Scientist: The target is cellular retinoic acid-binding protein 1: MPNFAGTWKMKSSENFDELLRALGVNAMLRKVAVAAASKPHVEIRQDGDQFYIKTSTTVRTTEINFQVGESFQEETVDGRKCRSLATWENENKIYCKQTLIEGEGPKTYWTRELVNDELILTFGADDVVCTRIYVRE

The starting minibinder is: METEEERMVRFFEGLGDELEASGDPEAAYASFFRRAERRFGRAKSPRSAALKKALVSFVRLYREEPGANAASFRADFEQLLELLNLLQ

Backbone model:
């Protein structure tokens, strides 16, 4: 089994502005959000298919707990409540489908994948993909 | 019980009411920035500094937006707070 466990820091982020645009965030807010210098640190604990993921920035800390194959509640990138279901896409990659609990919007998902000691996080909104690369701290 | 960050958010949120009540938006902005600097001029932590930077940036950019008004300020401010909570 791959080992996602550890403390990770963000190395790069691509296409975050385009992702926010796809989610309907106006241009001024996108400018502020991108410029807010959000450099998250991520702590992951893993026991088989059971995950705990804590994401910390200078402004906020969020936590999710889930088991691959069991649905759980979290928020989309733009903060809307969703029902999520994580599945193994392959032995090194988790795919998580998100379904809005209320309202309508683009189809969203995320992936977390281990590649060459890097954690690659993607956020999707319809056909737009934001990629964030983390390295071990 | 109210954190410095919560006080700052509430203070910046109040600008929406000031803009709605004002016949002179530029004077309202000027007064607001003076009061904000006096109250939050030196950040008490890195967390407070990052939030202040984001909120000040929002207000400065918002003032320059075509069609900006009190109602759009409140809506955009609420969405900004949600975006600042986005970290996964």
């Amino acid at each position: 089994m791959p080992n996602f466990a550890g403390t990770w820091k963000m190395k790069s982020s691509e296409n975050f502005d385009e992702l926010l645009r796809a989610l309907g965030v106006n241009a001024m807010l996108r400018k502020v959000a991108v410029a807010a210098a959000s450099k998250p640190h991520v702590e992951i604990r893993q026991d088989g298919d059971q995950f705990y993921i804590k994401t910390s920035t200078t402004v906020r800390t969020t936590e999710i707990n889930f088991q691959v194959g069991e649905s759980f509640q979290e928020e989309t990138v733009d903060g809307r409540k969703c029902r999520s279901l994580a599945t193994w896409e392959n032995e090194n990659k988790i795919y998580c489908k998100q379904t809005l609990i209320e309202g309508e919007g683009p189809k969203t998902y995320w992936t977390r994948e281990l590649v060459n000691d890097e954690l690659i996080l993607t956020f999707g909104a319809d056909d737009v993909v934001c990629t964030r690369i983390y390295v071990r701290e | 019980m109210e954190t410095e960050e919560e006080r700052m958010v509430r203070f910046f949120e109040g600008l929406g009411d000031e803009l709605e009540a004002s016949g002179d938006p530029e004077a309202a902005y000027a007064s607001f920035f003076r009061r904000a600097e006096r109250r939050f001029g030196r950040a008490k932590s890195p967390r407070s500094a990052a939030l202040k930077k984001a909120l000040v940036s929002f207000v400065r950019l918002y003032r320059e937006e075509p069609g900006a008004n009190a109602a759009s300020f409140r809506a955009d401010f609420e969405q900004l707070l949600e975006l600042l909570n986005l970290l996964q």

Every structure and binding outcome here is predicted from a model, not measured.

The first round swaps binder R to E at position 47, Y to F at 62 and D to Q at 76. Should we expect weaker binding than at the start?

Colleague: No, comparable binding is expected, so the start remains the working design. In helix 3, E47 keeps touching target T58 but loses V59, while F62 rests on target M28 as tyrosine does. In helix 4, Q76 keeps the hydrogen bond to target N26 but leaves M28 and L29. Binder Q88 also loses its backbone hydrogen bond to target Y134. The swaps could each be neutral, or could offset one another.

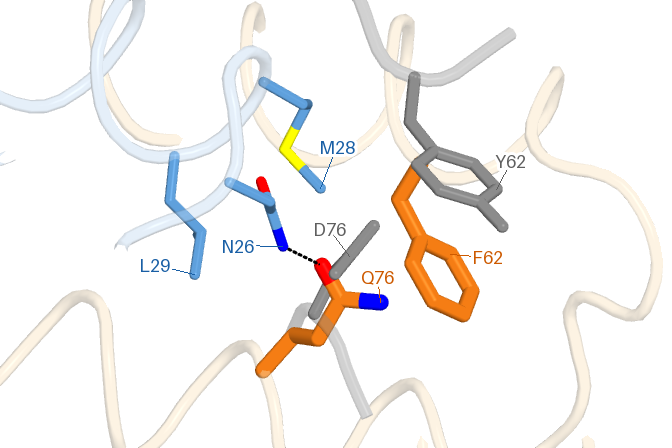
D to Q at 76 and Y to F at 62 near target N26, M28 and L29, with old side chains gray, new ones orange and target residues blue. Here and below, any dashes link polar atoms that lie close in one sampled model; the text counts only contacts that most of the models share.

Scientist: Is Y to E at position 62 a gain or a loss?

Colleague: A predicted loss. The tyrosine ring lies against target M28, whereas the glutamate variant cannot be placed reliably. A charged carboxylate is probably a poor partner for that greasy methionine, and Y62 stays.

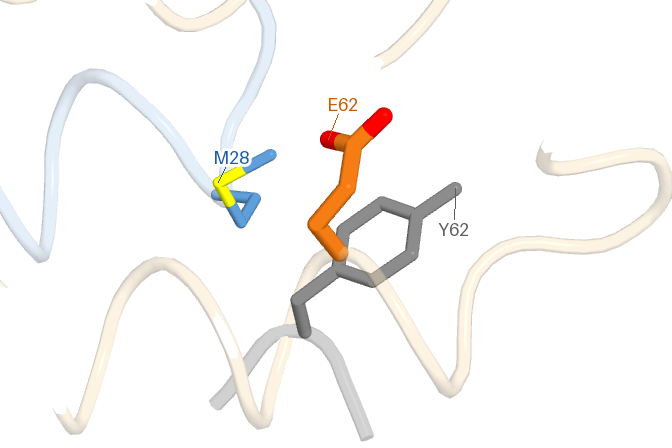
Y to E at 62, beside target M28.

Scientist: Which way does affinity move with A to V at both 50 and 54, plus F to V at 58?

Colleague: Downward, in the prediction, so all are dropped. Along helix 3, A50 grazes target T58, A54 grazes target V32 and A36, and F58 nestles against target M28, L29 and V32. The variant's pose is uncertain. Removing a large ring from that hydrophobic patch could explain the loss, but so could crowding at the alanine sites.

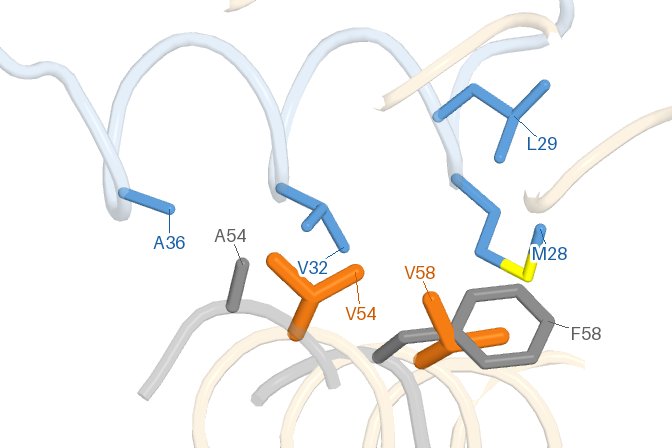
F to V at 58 and A to V at 54, with target M28, L29, V32 and A36.

Scientist: Does the variant with R to Y at position 47 retain less affinity than the working design?

Colleague: Yes, it is predicted to retain less, so R47 stays. Arginine lies along T58 and V59 in a target loop, and tyrosine yields no dependable pose. Perhaps a flexible polar chain follows this loop better than a rigid ring.

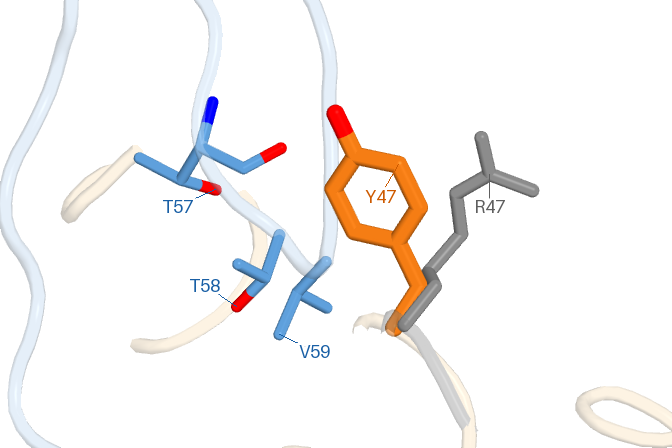
R to Y at 47, laid onto the earlier pose, near target T57, T58 and V59.

Scientist: What happens to binding with L to R at position 61?

Colleague: Predicted binding stays level, and L61 remains. Arginine keeps this helix 3 contact with target M28 and also reaches K31, bringing two positive charges together. Elsewhere, binder L51 meets target V59, binder L81 meets target R60, and binder N85 hydrogen-bonds to target T62. Repulsion may cancel those additions.

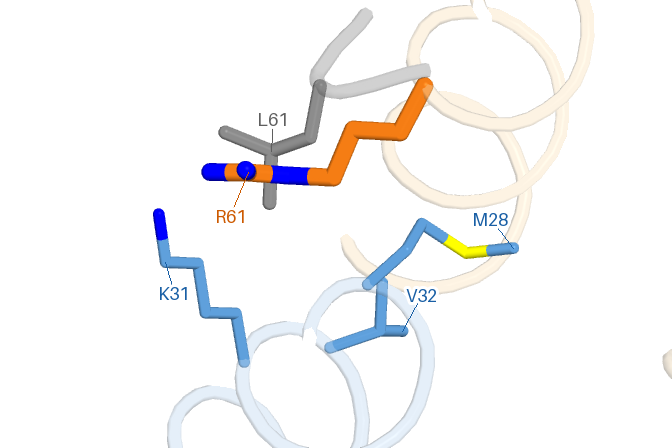
L to R at 61, with target M28, K31 and V32.

Scientist: Would you anticipate weaker binding from A to T at position 54?

Colleague: No, better binding is predicted, and T54 enters the working design. Where alanine only skims the target helix at V32 and A36, threonine settles against A36. Its modest extra bulk probably fills a small gap.

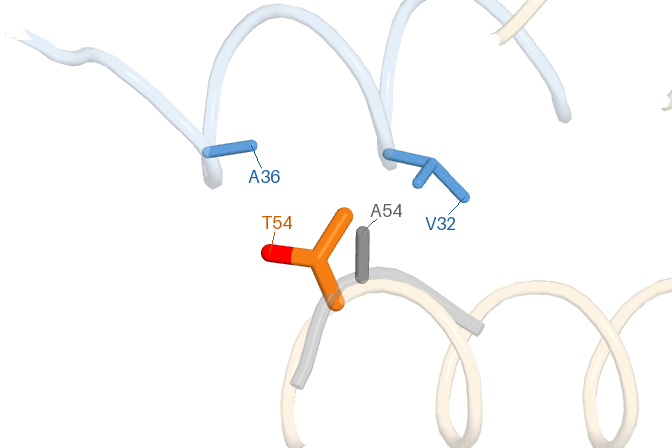
A to T at 54, facing target V32 and A36.

Scientist: Taken together, are N to A at 85, L to F at 86 and Q to R at 88 a gain or a loss?

Colleague: A wash, by the prediction, so none is kept. At the end of helix 4, A85 still touches target R60 but cannot make asparagine's hydrogen bond to T62. F86 extends its packing from target V77 to F16, F123 and R132. In the tail, R88 trades target P40 and T55 for F123 and hydrogen-bonds to the E75 backbone. Binder L87, however, leaves target F16 and A36, so gains and losses may balance.

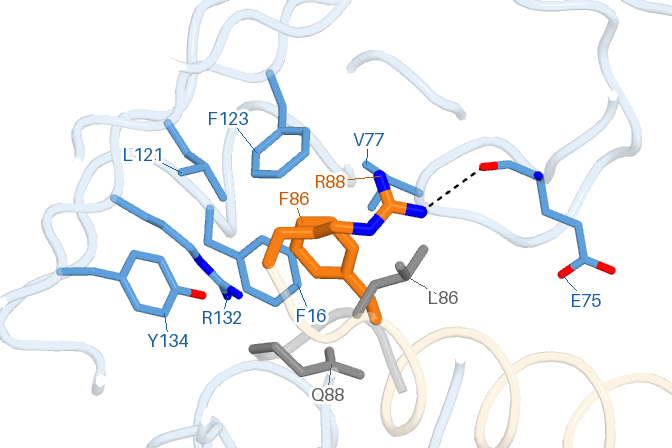
Q to R at 88 and L to F at 86, with the old binder laid onto the new pose, near target F16, E75, V77, F123 and R132.

Scientist: Where does affinity go with N to W at position 85?

Colleague: Predicted affinity falls, and N85 stays. Asparagine touches target R60 and hydrogen-bonds to T62, while tryptophan merely brushes target E75. Binder L87 also loses target A36, and binder Q88 its backbone bond to target Y134. Since alanine is tolerated in the previous combination, the trouble may be bulk displacing the tail.

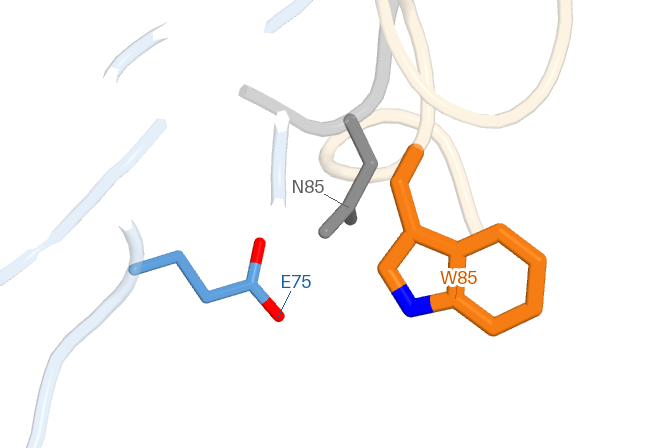
N to W at 85 near target E75, with the old binder laid onto the new pose.

Scientist: Does L to P at position 81 leave less affinity?

Colleague: Yes, far less is predicted, so L81 remains. Leucine leans on target R60, and the proline variant has no trustworthy placement. Proline lacks the backbone amide hydrogen that a helix needs, so it probably distorts helix 4, which carries much of the interface.

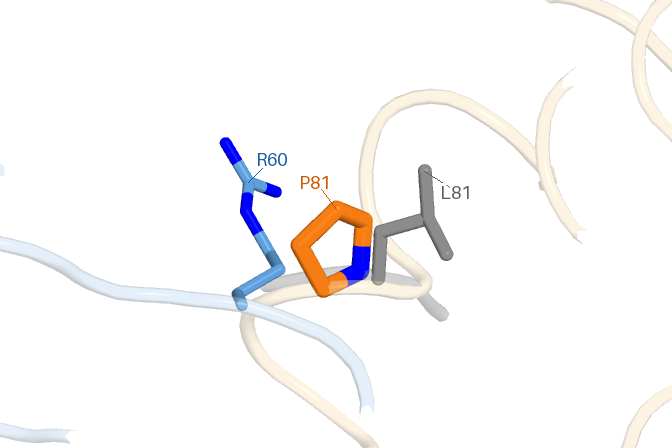
L to P at 81, laid onto the earlier pose, beside target R60.

Scientist: What happens when the binder carries F to W at 58, D to V at 76 and L to V at 81?

Colleague: Predicted binding deteriorates sharply, and the set is discarded. In the working design, F58 covers target M28, L29 and V32, D76 touches target L29, and L81 touches target R60. The variant's contacts are uncertain. Tryptophan may be too large, and branched valines may weaken helix 4, but this round cannot separate those effects.

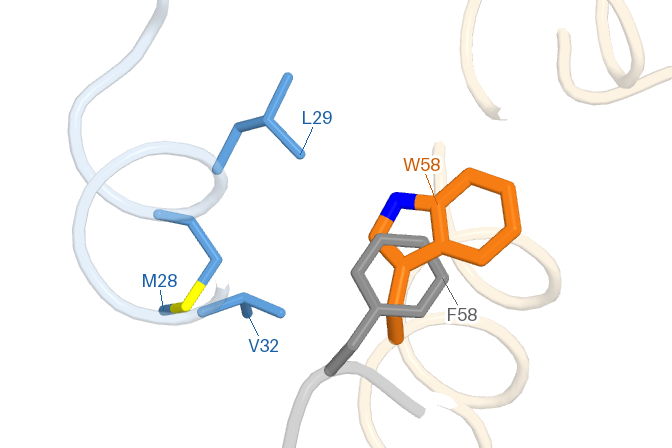
F to W at 58, with target M28, L29 and V32.

Scientist: Should E to D at position 65 weaken binding?

Colleague: No, comparable binding is expected, and E65 stays. This binder loop residue loses its contact with target M28 when shortened, while binder R47 gains one with target V59. The glutamate's contact seems dispensable.

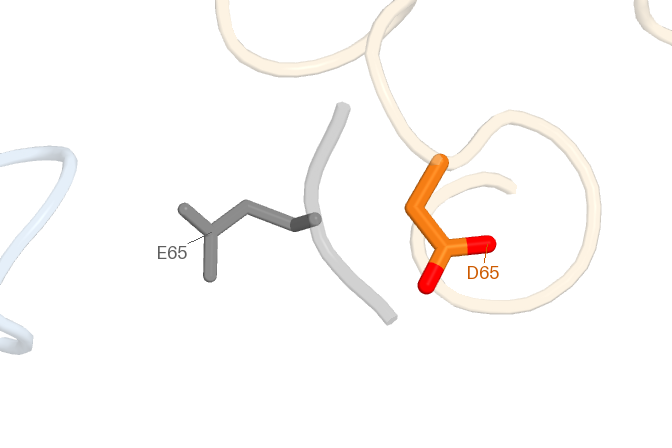
E to D at 65, with the old binder laid onto the new pose and no target residue near enough to draw.

Scientist: Would you call E to K at position 82 a gain or a loss?

Colleague: A predicted gain, and K82 is carried forward. The helix 4 glutamate touches target G79 and forms a salt bridge with R60, but sits near the target's negatively charged E75. Lysine keeps only the G79 contact. Relieving the repulsion plausibly outweighs giving up the salt bridge.

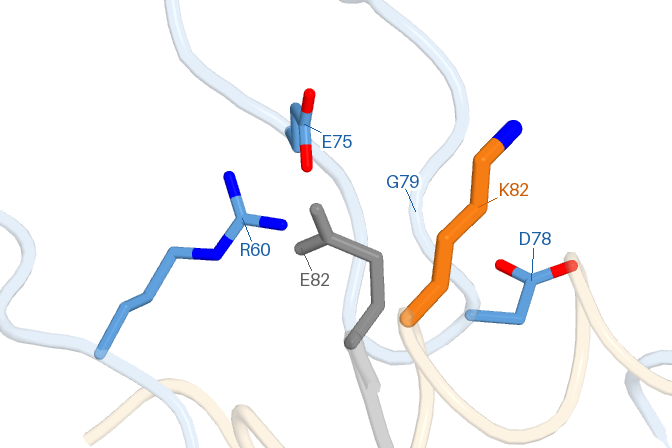
E to K at 82, among target R60, E75, D78 and G79.

Scientist: Which direction does affinity take with L to N at position 86?

Colleague: Upward, as modelled, so N86 joins the working design. Leucine has no consistent partner here by this round, whereas asparagine hydrogen-bonds to target E75 and rests against V77. A small amide seems to suit this acidic loop. Other shifts may help too: binder R47 gains target R60 and a hydrogen bond to T61, and binder N85 exchanges packing for a hydrogen bond with target R60.

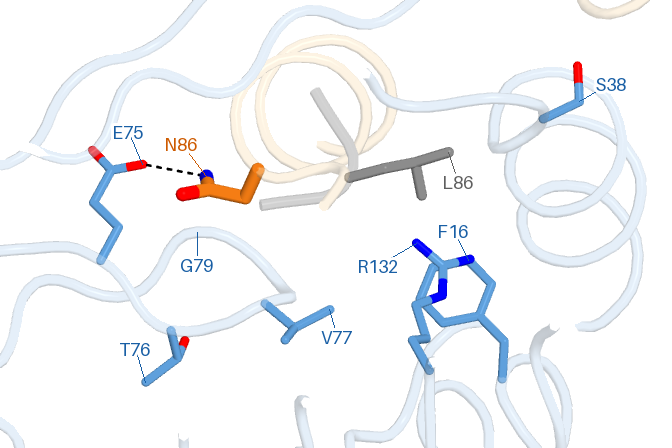
L to N at 86, with target residues including E75, T76 and V77.

Scientist: With R to I at 47, F to I at 58 and Q to Y at 88, does the binder retain less affinity?

Colleague: Yes, much less in the prediction, so none is adopted. R47 hydrogen-bonds to target T61 and the R60 backbone, and F58 covers the hydrophobic patch. Q88 touches target T55 and F123 and hydrogen-bonds to R112. The variant cannot be positioned with confidence, and with separate anchors altered at once, no single swap can be blamed.

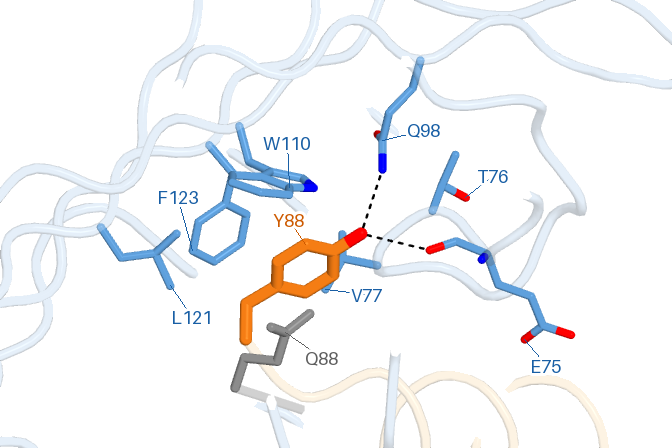
Q to Y at 88, with target residues including E75, W110, L121 and F123.

Scientist: What becomes of binding with R to E at 39, S to R at 57 and L to I at 87?

Colleague: It is predicted to improve, and all three are kept. Position 39, in helix 2, has no lasting target contact either way. In helix 3, S57 skims target V32, while R57 skims target K31 and A35. In the tail, I87 keeps target A36, A37 and T57 but loses F16. These contacts do not explain the gain.

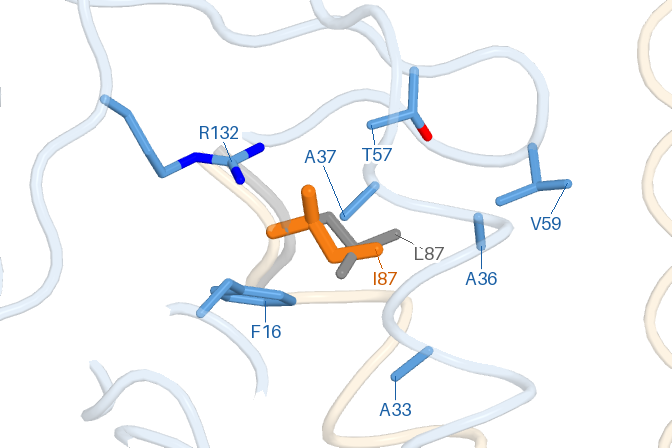
L to I at 87, with target residues including F16, A36, A37 and T57.

Scientist: Would one expect L to F at position 80 to bind less well?

Colleague: Yes, weaker binding is expected, so L80 stays. Both side chains reach from helix 4 to target L29 and V32, so the partners offer no explanation. The ring may fit that space less comfortably.

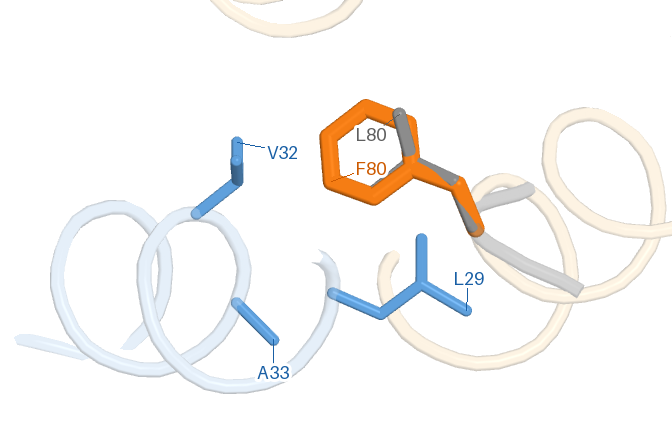
L to F at 80, facing target L29, V32 and A33.

Scientist: Is R to M at position 47 a gain or a loss, in your view?

Colleague: A large predicted loss, and R47 remains. Arginine now hydrogen-bonds to target T61 and the backbone of V59 and R60. Methionine makes none of those bonds and lies against target V32, A36 and V59. Binder A50 also loses target T58, and binder E65 and D76 lose target M28. Polarity probably matters here, though perhaps not positive charge, since glutamate is tolerated in the first round's combination.

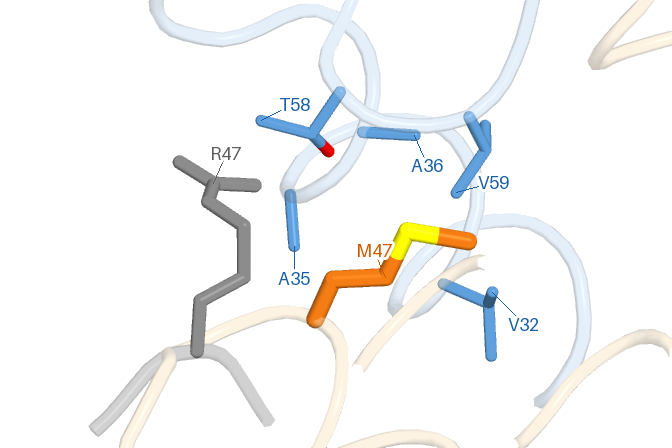
R to M at 47, with the old binder laid onto the new pose, near target V32, A36, T58 and V59.

Scientist: How does affinity move with N to R at position 86?

Colleague: Downward in the model, so N86 stays. Arginine keeps target V77 and replaces asparagine's hydrogen bond with bonds to the backbone of target E75 and T76, plus a salt bridge to E74. Binder K82 loses target G79, though. The contacts do not clearly explain the drop, but pinning down a long, charged chain may cost more than it returns.

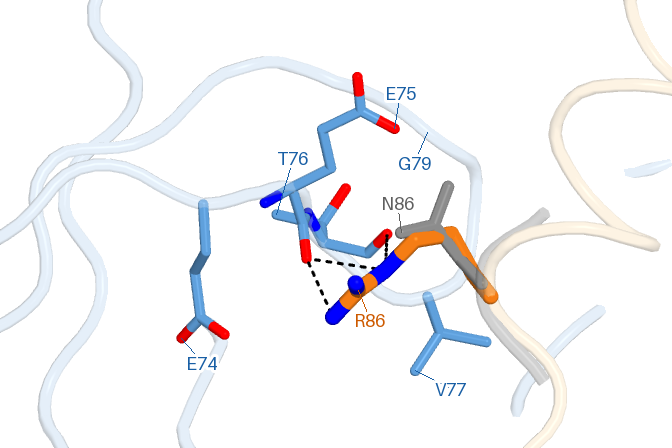
N to R at 86, along target E74, E75, T76, V77 and G79.

Scientist: What happens to binding with Y to F at position 62 on its own?

Colleague: Predicted binding improves, and F62 is kept. Both rings sit against target M28, but shedding the hydroxyl may suit that nonpolar surface, consistent with glutamate's poor showing. In the first round, the accompanying swaps or the different background may mask this benefit.

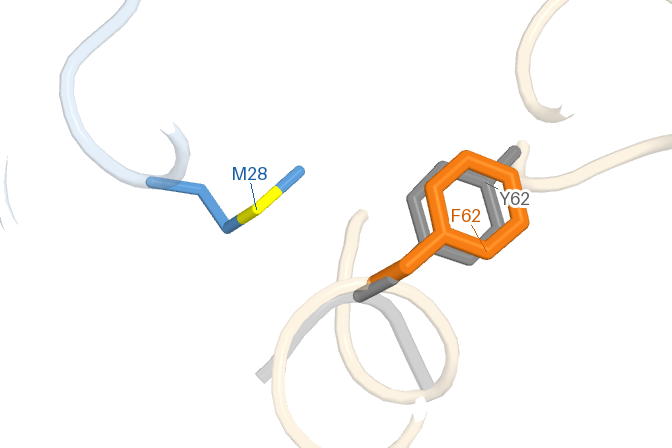
Y to F at 62, beside target M28.

Scientist: Which design ranks highest overall?

Colleague: The one carrying E39, T54, R57, F62, K82, N86 and I87. It is predicted to bind far better than the start, with a confidently modelled interface.

Its sequence is: METEEERMVRFFEGLGDELEASGDPEAAYASFFRRAEREFGRAKSPRSAALKKTLVRFVRLFREEPGANAASFRADFEQLLKLLNNIQ

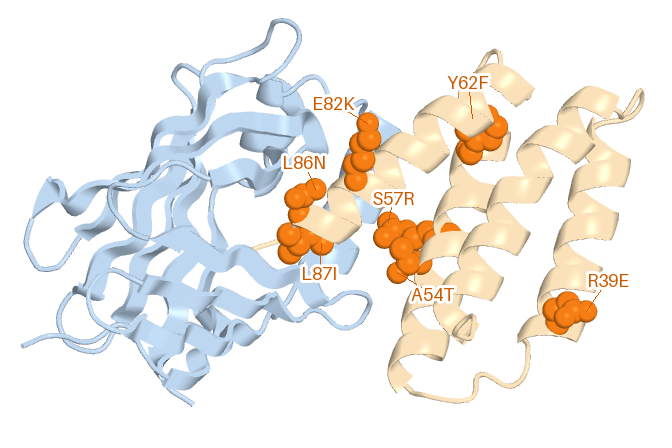
The final complex, with the target pale blue, the binder pale orange and side chains that differ from the start as orange spheres.

Scientist: So what does this target want from a binder?

Colleague: The predictions favor well-fitted hydrophobic side chains against the target helix bearing M28, L29 and V32. Binder F58, L61, F62 and L80 supply them, flanked by L83 on target V25 and A33, and by D76 hydrogen-bonding to target N26. Threonine is preferred to alanine at binder position 54.

Against the target's loops, they favor polar partners: arginine at 47 to hydrogen-bond around target T57 to T61, compact asparagines at 85 and 86 for target R60 and E75, and lysine over glutamate at 82. In the binder's tail, I87 covers target A36 and A37, while Q88 hydrogen-bonds to target R112, R132 and Y134.

They disfavor proline within helix 4, hydrophobic replacements at 47, negative charge at 62, and bulkier residues than these at 80, 85 and 86. Replacing F58 also looks risky, although that evidence comes only from combined swaps.